The target is a hemerythrin-like domain-containing protein from Sorangium, and the binder is an 86-residue minibinder.

Target sequence: MKATQLLKGQHREAERLFDLALSTTGDVRGATDELTKHLLAHMLAEQVVLFPELLAIEPDLIGGACEEHTVTRFEIRRVVGTAPEDPSFKARLATLRELVTRHAEEEERDLLPRIEAELTEDTNERLGRQMLELFEALVAHSRRHHASSHAPLRTARAA

Starting binder: SEEKEELEEKAEELKKKLFDLFPKMIDLYDENFDFAKLFGKAGSSSDDGDDDPEEKRKYQKKLEEFEEEYQELQKELFEIQLKLNR

Backbone model:
């Protein structure tokens, strides 16, 4: 799978996860957690694998993308630092969605065509495999760390 | 060259450090969510009356320090990669 195909797919999955987090009335924490892990792993895989390879070719696009990642991480922190019952939670989540959507559209419009034009198909596919492997390792790494928690799950609904 | 090999080794070390930061970031964000749940509902079922301002300030400082480390590692990786690309 090419890196450009992987990134488009991860952008579509982020849209799905935003829809879930904004619409769920049950496990808001779980939906938000899946969304934030996806976004953070996606951005880190880009930063570690893709962006270093493109830095000499498109320094301004990469610089801009990194600034947008920084703003996005900041908004993620605001969302996860807000109780789901807080009136500002949905506003912060909607703001995060706008940031992510705009960033994804810019990448798909400006960066991905440069990858297709400037890198060989073999290089694009190698980067795609490396990014996917890193993304999955990041998600698995965080899940093992989280799953070792001894905190009991509150399954009873309390009024 | 030997200099290029040293830069490549440094780049891989920085990538490893960034990878190792990821579970710490997830843990900090999980802690933030738990703090917001427990303390953001001030006066709900808490006995404290108000949130502990010192504990909240310490947590925010941990988040800021984490982001600074993340940014510094990223900056170093890019600086090394630019040298490698020459």
């Amino acid at each position: 799978m090419k890196a450009t195909q992987l990134l488009k797919g991860q952008h579509r999955e982020a849209e799905r996860l935003f829809d879930l987090a904004l619409s769920t009335t049950g496990d808001v924490r779980g939906a938000t957690d899946e969304l934030t892990k996806h976004l953070l792993a996606h951005m880190l895989a880009e930063q570690v694998v893709l962006f270093p390879e493109l830095l000499a070719i498109e320094p301004d696009l990469i610089g801009g993308a990194c600034e947008e990642h920084t703003v996005t991480r900041f908004e993620i922190r605001r969302v996860v630092g807000t109780a789901p019952e807080d009136p500002s939670f949905k506003a912060r989540l909607a703001t995060l969605r706008e940031l992510v959507t705009r960033h994804a559209e810019e990448e798909e419009r400006d960066l991905l065509p440069r990858i297709e034009a400037e890198l060989t198909e073999d290089t694009n596919e190698r980067l795609g495999r490396q990014m996917l492997e890193l993304f999955e390792a990041l998600v698995a790494h965080s899940r093992r760390h989280h799953a070792s928690s001894h905190a009991p799950l509150r399954t009873a609904r309390a009024a | 060259s030997e200099e290029k090999e040293e830069l490549e080794e440094k780049a891989e070390e920085l990538k490893k450090k960034l990878f190792d930061l990821f579970p710490k970031m997830i843990d900090l964000y999980d802690e933030n969510f738990d703090f917001a749940k427990l303390f953001g509902k001030a006066g709900s079922s808490s006995d404290d009356g108000d949130d502990d301002p010192e504990e909240k300030r310490k947590y925010q400082k941990k988040l800021e320090e984490f982001e600074e480390e993340y940014q510094e590692l990223q900056k170093e990786l890019f600086e090394i990669q630019l040298k490698l690309n020459r």

The site is mostly helical. It includes the target's nonpolar L40, L44, V48, F51, P52, L55 and L138, polar Q47, and positively charged R73 and R77. Two binder helices lie against it. All structures and outcomes here are predicted, and none rests on measurement. Each trial alters the working design, the best binder so far.

## Trial 1

Problem: What follows from changing D to S at position 30 and A to V at position 36, in the first helix?

Solution: The pair comes out ahead in the prediction and enters the working design. Serine removes a negative charge near the target's D33, plausibly easing repulsion, though a hydrogen bond to target H146 goes. Valine loses alanine's packing against target G81 and T82. Neither change is tested alone.

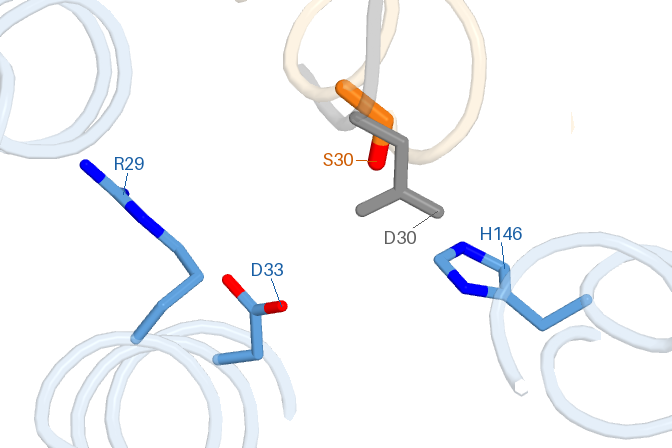
D to S at position 30 beside target R29, D33 and H146, with the old side chain gray, the new orange and target residues blue. Each close-up shows one of several predicted models, with close polar atoms joined by dashes; the text counts only contacts that most of the models share.

## Trial 2

Problem: What about F to D at position 33 and N to Y at position 85?

Solution: This variant is predicted to bind more weakly. Tyrosine gains packing against target A56, but the small, charged aspartate gives up the ring's contacts with target A83 and P84, and the binder shifts.

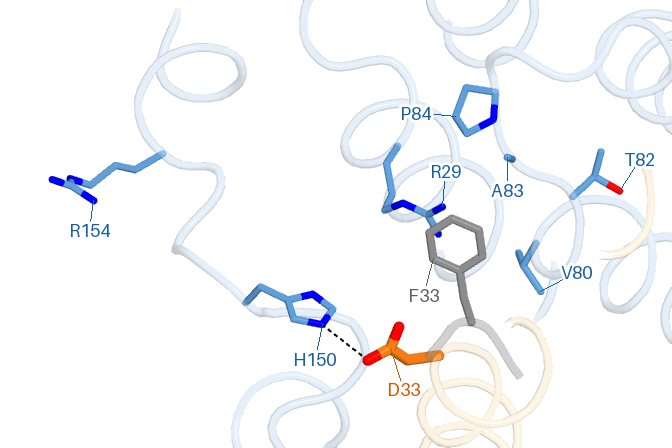
F to D at position 33, near target A83, P84 and H150.

## Trial 3

Problem: How does the second helix take L to V at position 77 and F to W at position 78?

Solution: A much weaker binder is expected. The shorter valine no longer reaches target P52. Tryptophan keeps most of the patch formed by target F51, P52, L55, I62 and C66 but loses F51, suggesting a poorer fit.

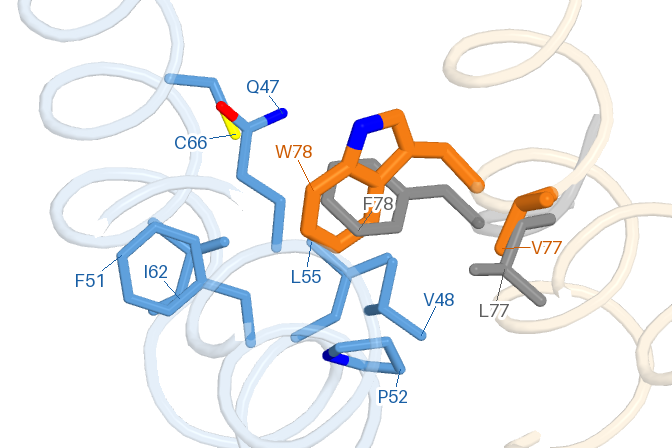
L to V at position 77 and F to W at position 78, with target F51, P52 and L55.

## Trial 4

Problem: What do L to Y at position 18 and L to I at position 82 do?

Solution: The prediction is about level, so neither is kept. Tyrosine adds target L44 to the existing V48 contact, while isoleucine loses target A56 and only grazes L55. Gain and loss may cancel.

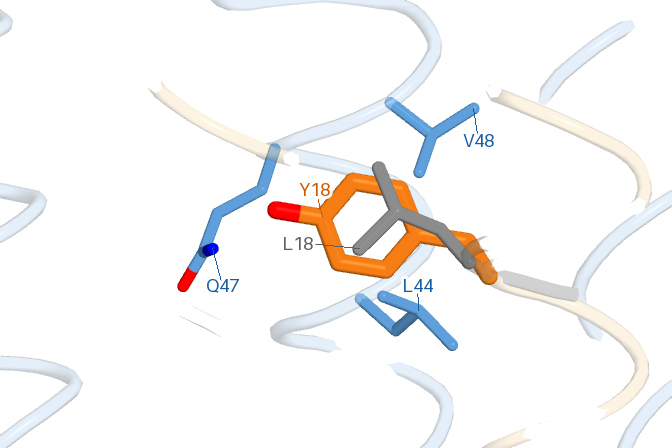
L to Y at position 18, beside target L44 and V48.

## Trial 5

Problem: What happens with E to D at position 67 and L to H at position 77?

Solution: The pair falls behind in the prediction. The shorter acid trades a salt bridge with target R73 for one with R77, and histidine moves from target P52 to V48. Binder Q74 also loses a hydrogen bond to target Q47.

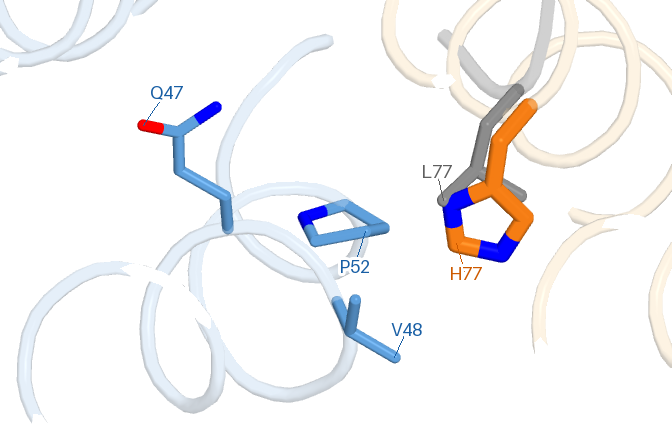
L to H at position 77, near target V48 and P52.

## Trial 6

Problem: How do N to H at position 32 and E to I at position 67 fare?

Solution: Predicted binding is far weaker, and the binder shifts. Histidine packs against target V80 and G81 but loses asparagine's hydrogen bond to the G81 backbone. Uncharged isoleucine touches target R77 and cannot replace the R73 salt bridge.

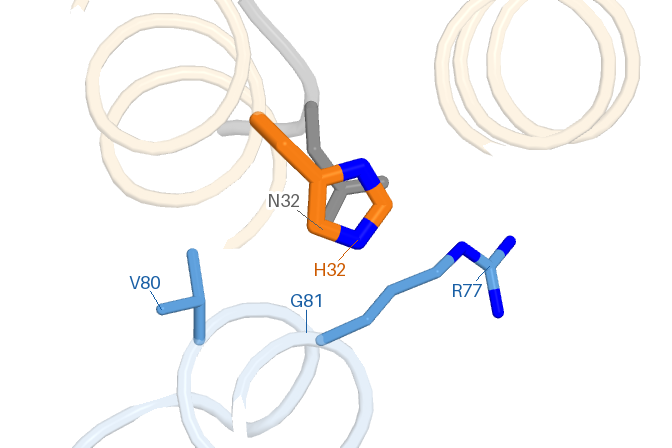
N to H at position 32, beside target V80 and G81.

## Trial 7

Problem: What results from Y to L at position 29 and F to V at position 35?

Solution: The variant comes out far behind in the prediction. Tyrosine rests against target L40, I76 and R77, which the smaller leucine only brushes. Position 35 has no steady contact either way, so the lost tyrosine is the likelier cause.

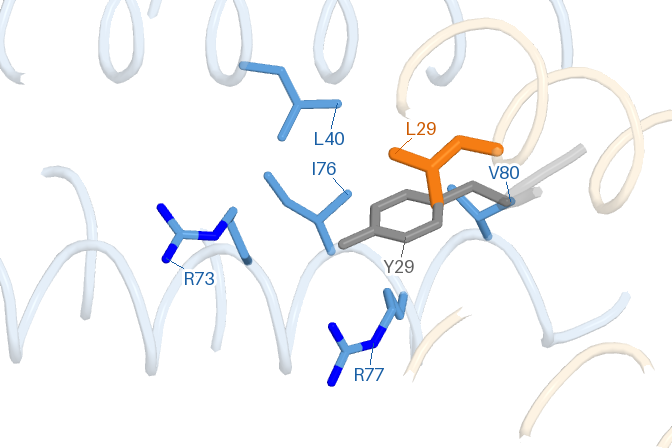
Y to L at position 29, among target L40, I76, R77 and V80.

## Trial 8

Problem: What if E to D at position 67 comes with Q to H at position 74?

Solution: This is expected to be a much weaker binder. Aspartate keeps the bridge to target R73. Histidine gains target C66 but retains only one of glutamine's hydrogen bonds to Q47, losing the backbone one. The binder shifts, and its Y29 loses target R77.

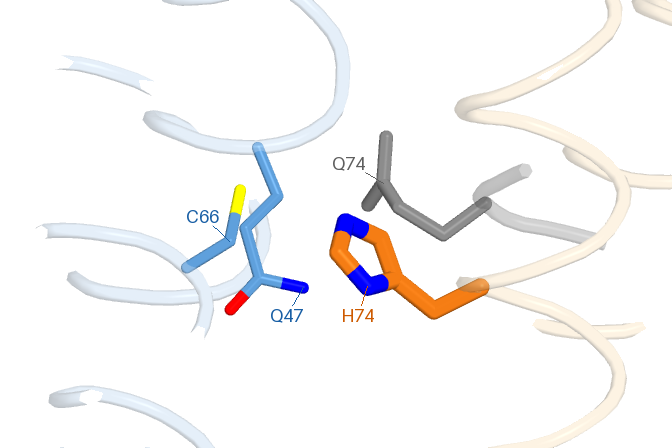
Q to H at position 74, beside target Q47 and C66.

## Trial 9

Problem: What do D to T at position 20 and L to Q at position 38 bring?

Solution: Weaker binding is predicted. Aspartate only skims target H141, and neither threonine nor either residue at position 38 makes steady contact. The binder shifts, but these positions' contacts do not explain the result.

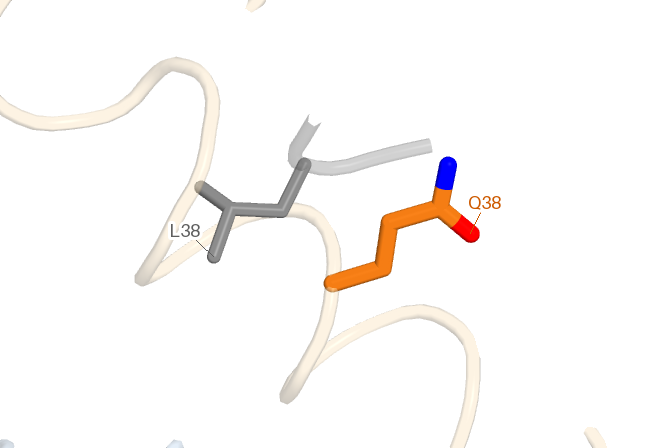
L to Q at position 38, with the old binder laid onto the new pose and no target residue close enough to draw.

## Trial 10

Problem: What about D to H at position 27 and F to M at position 78?

Solution: The pair is predicted to bind much more weakly. Histidine loses aspartate's faint touch on target H145 and H146. Methionine keeps target F51, P52 and L55 but misses I62 and C66, perhaps for lack of a broad ring.

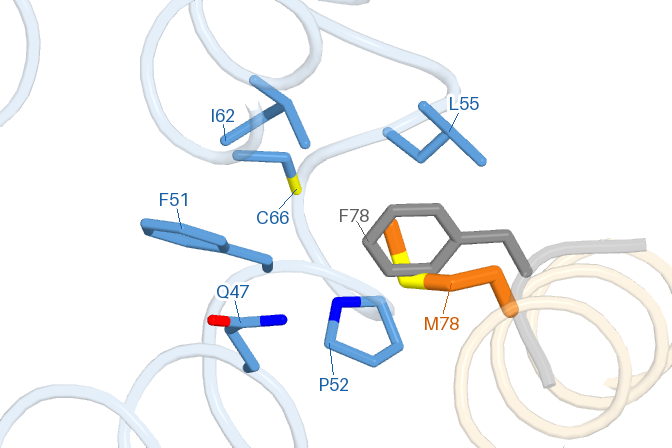
F to M at position 78, facing target F51, P52, L55, I62 and C66.

## Trial 11

Problem: How do F to I at position 19 and Q to D at position 81 perform?

Solution: They come out behind in the prediction, and the binder shifts. Isoleucine keeps target L134 and gains V48, but gives up the ring's reach to A137, L138 and H141. Aspartate still touches target P52, now putting a charge beside that nonpolar residue.

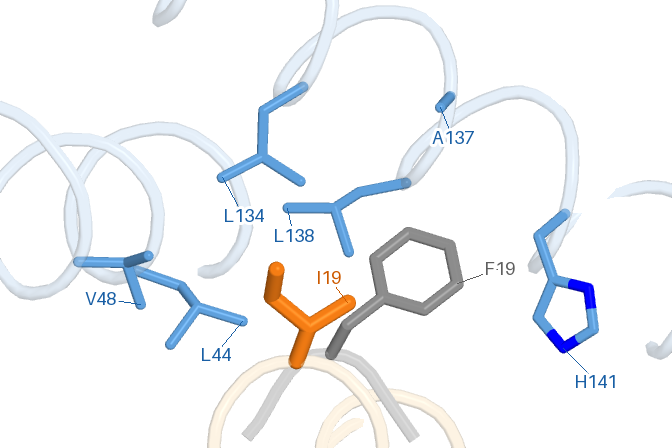
F to I at position 19, near target V48, L134, A137 and L138.

## Trial 12

Problem: What follows from D to Y at position 27 with E to D at position 67?

Solution: A far weaker binder is expected. Tyrosine merely grazes target H146, while aspartate switches from target R73 to R77. The binder shifts, and its Q71 loses a hydrogen bond to target T70. Glutamate's extra length may matter, though it is never tested separately.

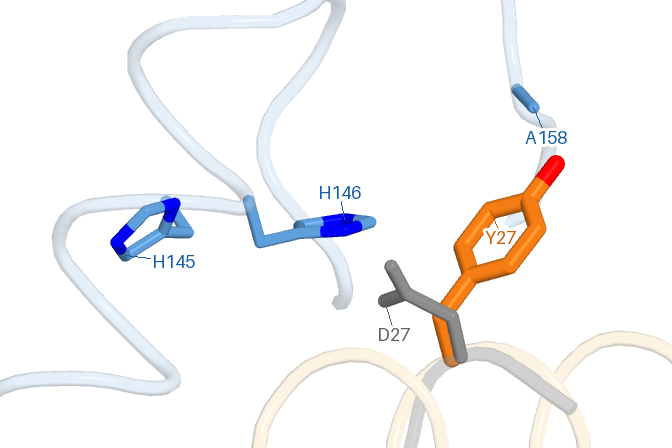
D to Y at position 27, near target H145 and H146.

## Trial 13

Problem: What happens with D to I at position 27 and Y to Q at position 59?

Solution: The variant is predicted to bind more weakly. Like aspartate, isoleucine hardly meets target H145, and position 59 has no steady contact before or after. The contacts offer little explanation.

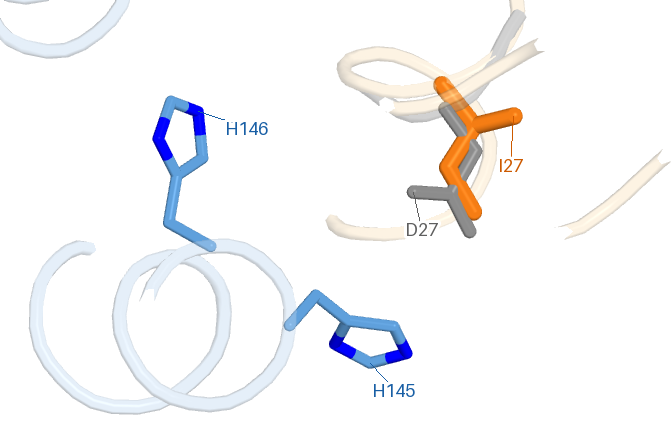
D to I at position 27, near target H145 and H146.

## Trial 14

Problem: What results from L to F at position 18 and F to I at position 78?

Solution: The prediction puts this pair behind. The new ring at 18 adds target L44 alongside V48, but isoleucine keeps only target L55 from the patch that F78 covers. That loss probably outweighs the gain.

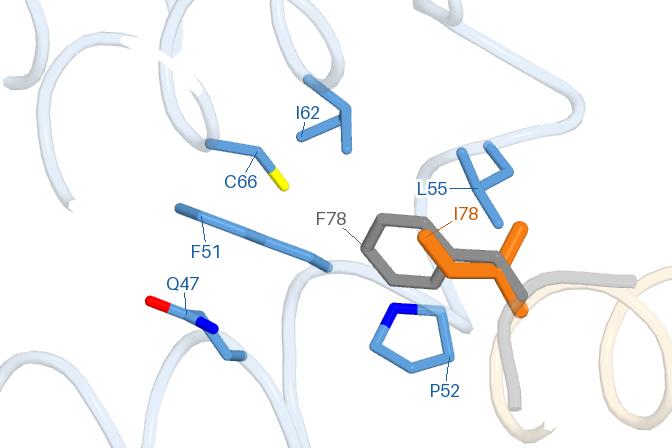
F to I at position 78, facing target F51, P52, L55, I62 and C66.

## Trial 15

Problem: How do F to L at position 22 and F to Y at position 33 fare?

Solution: A weaker binder is expected, in a shifted position. Leucine keeps target L44 and L138 and gains L134, but loses L40, A41 and S142. Tyrosine, despite adding only a hydroxyl, loses the packing against target A83 and P84.

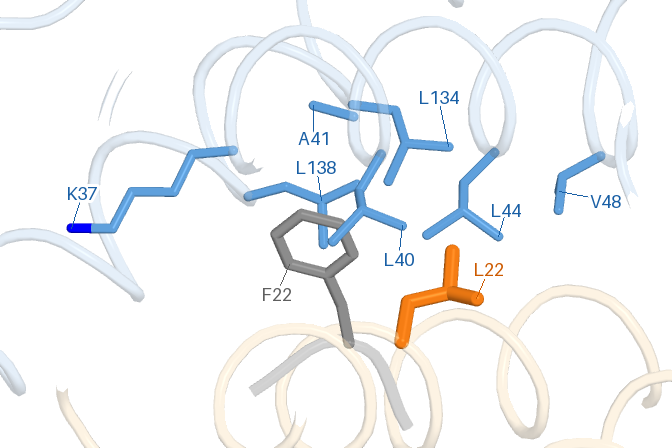
F to L at position 22, among target L40, L44, L134 and L138.

## Trial 16

Problem: What do L to F at position 63 and Y to F at position 70 do?

Solution: The variant is predicted to bind more tightly and becomes the working design. Position 63 still meets target R77, now with a flat ring that may suit arginine. Position 70 keeps target Q47 and R73 but loses L44; shedding its hydroxyl may avoid burying a polar group. Either change could be responsible.

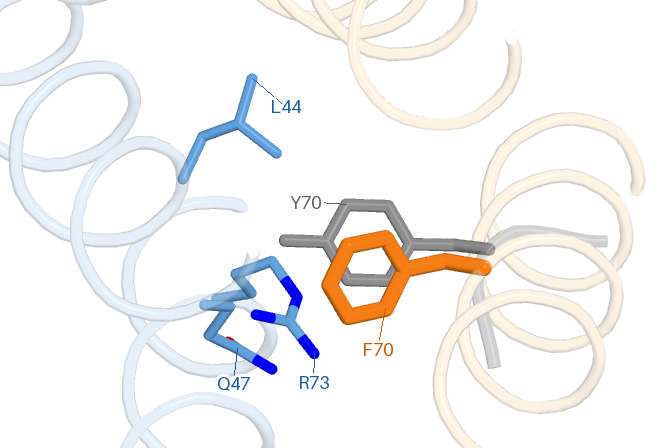
Y to F at position 70, beside target L44, Q47 and R73.

## Trial 17

Problem: What about F to M at position 22 and P to A at position 23?

Solution: This is expected to be a stronger binder, and both changes are kept. Flexible methionine preserves the contacts with target L40, L44 and L138. Alanine keeps target H141 and loses L138, but may suit the helix better than proline. Binder F19 and F70 both gain target L44.

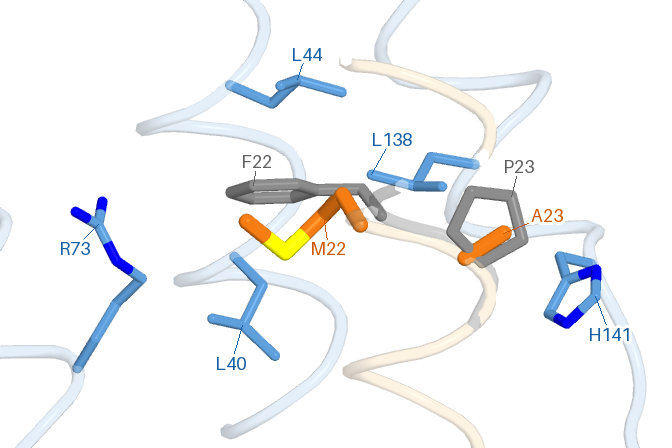
F to M at position 22 and P to A at position 23, with target L40, L44, L138 and H141.

## Trial 18

Problem: What follows from I to M at position 26 and N to M at position 85?

Solution: Predicted binding is essentially unchanged, so the working design stays. M26 adds target S142 to K37, L40 and L138, and M85 packs against target A56, which asparagine only brushes. The extra contacts bring no evident benefit.

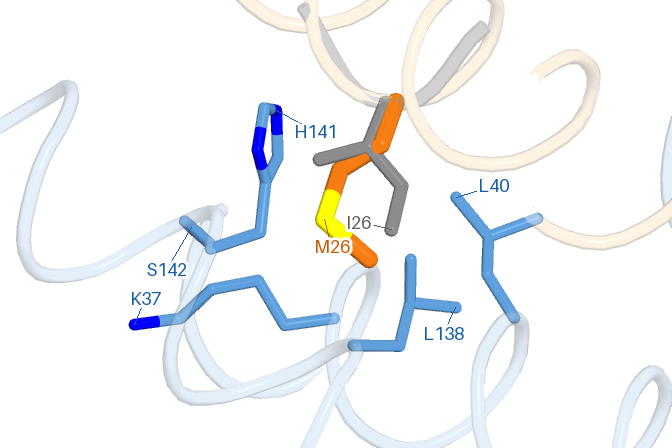
I to M at position 26, among target K37, L40, L138 and S142.

## The final design

The best design combines the changes from trials 1, 16 and 17 and comes out far ahead of the start in the prediction.

Final binder: SEEKEELEEKAEELKKKLFDLMAKMIDLYSENFDFVKLFGKAGSSSDDGDDDPEEKRKYQKKFEEFEEEFQELQKELFEIQLKLNR

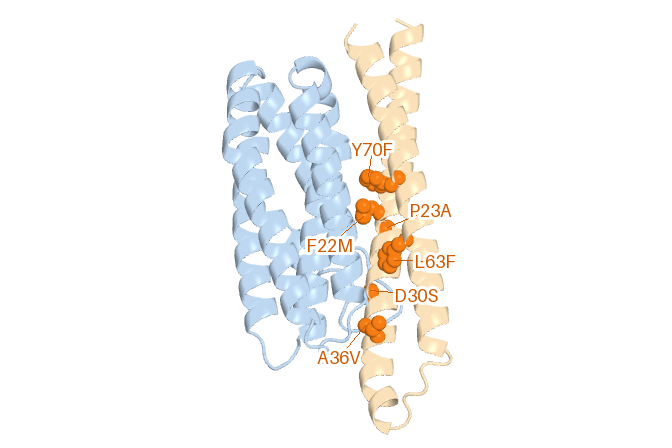
The final complex, with the target pale blue, the binder pale orange and side chains differing from the start as orange spheres.

Because the changes come in pairs, each preference is an inference. On the binder's first helix, the predictions favor rings at F19, Y29 and F33, methionine at 22 reaching target L40, L44 and L138, alanine at 23, and uncharged serine at 30 together with valine at 36. On the second, they favor F63 against target R77, E67 bridging to R73, F70 and hydrogen-bonding Q74 beside Q47, L77 against P52, and F78 across the nonpolar patch around F51.

The predictions argue against replacing F78 or D27, shrinking F19 or Y29, making position 33 more polar, and shortening or neutralizing E67.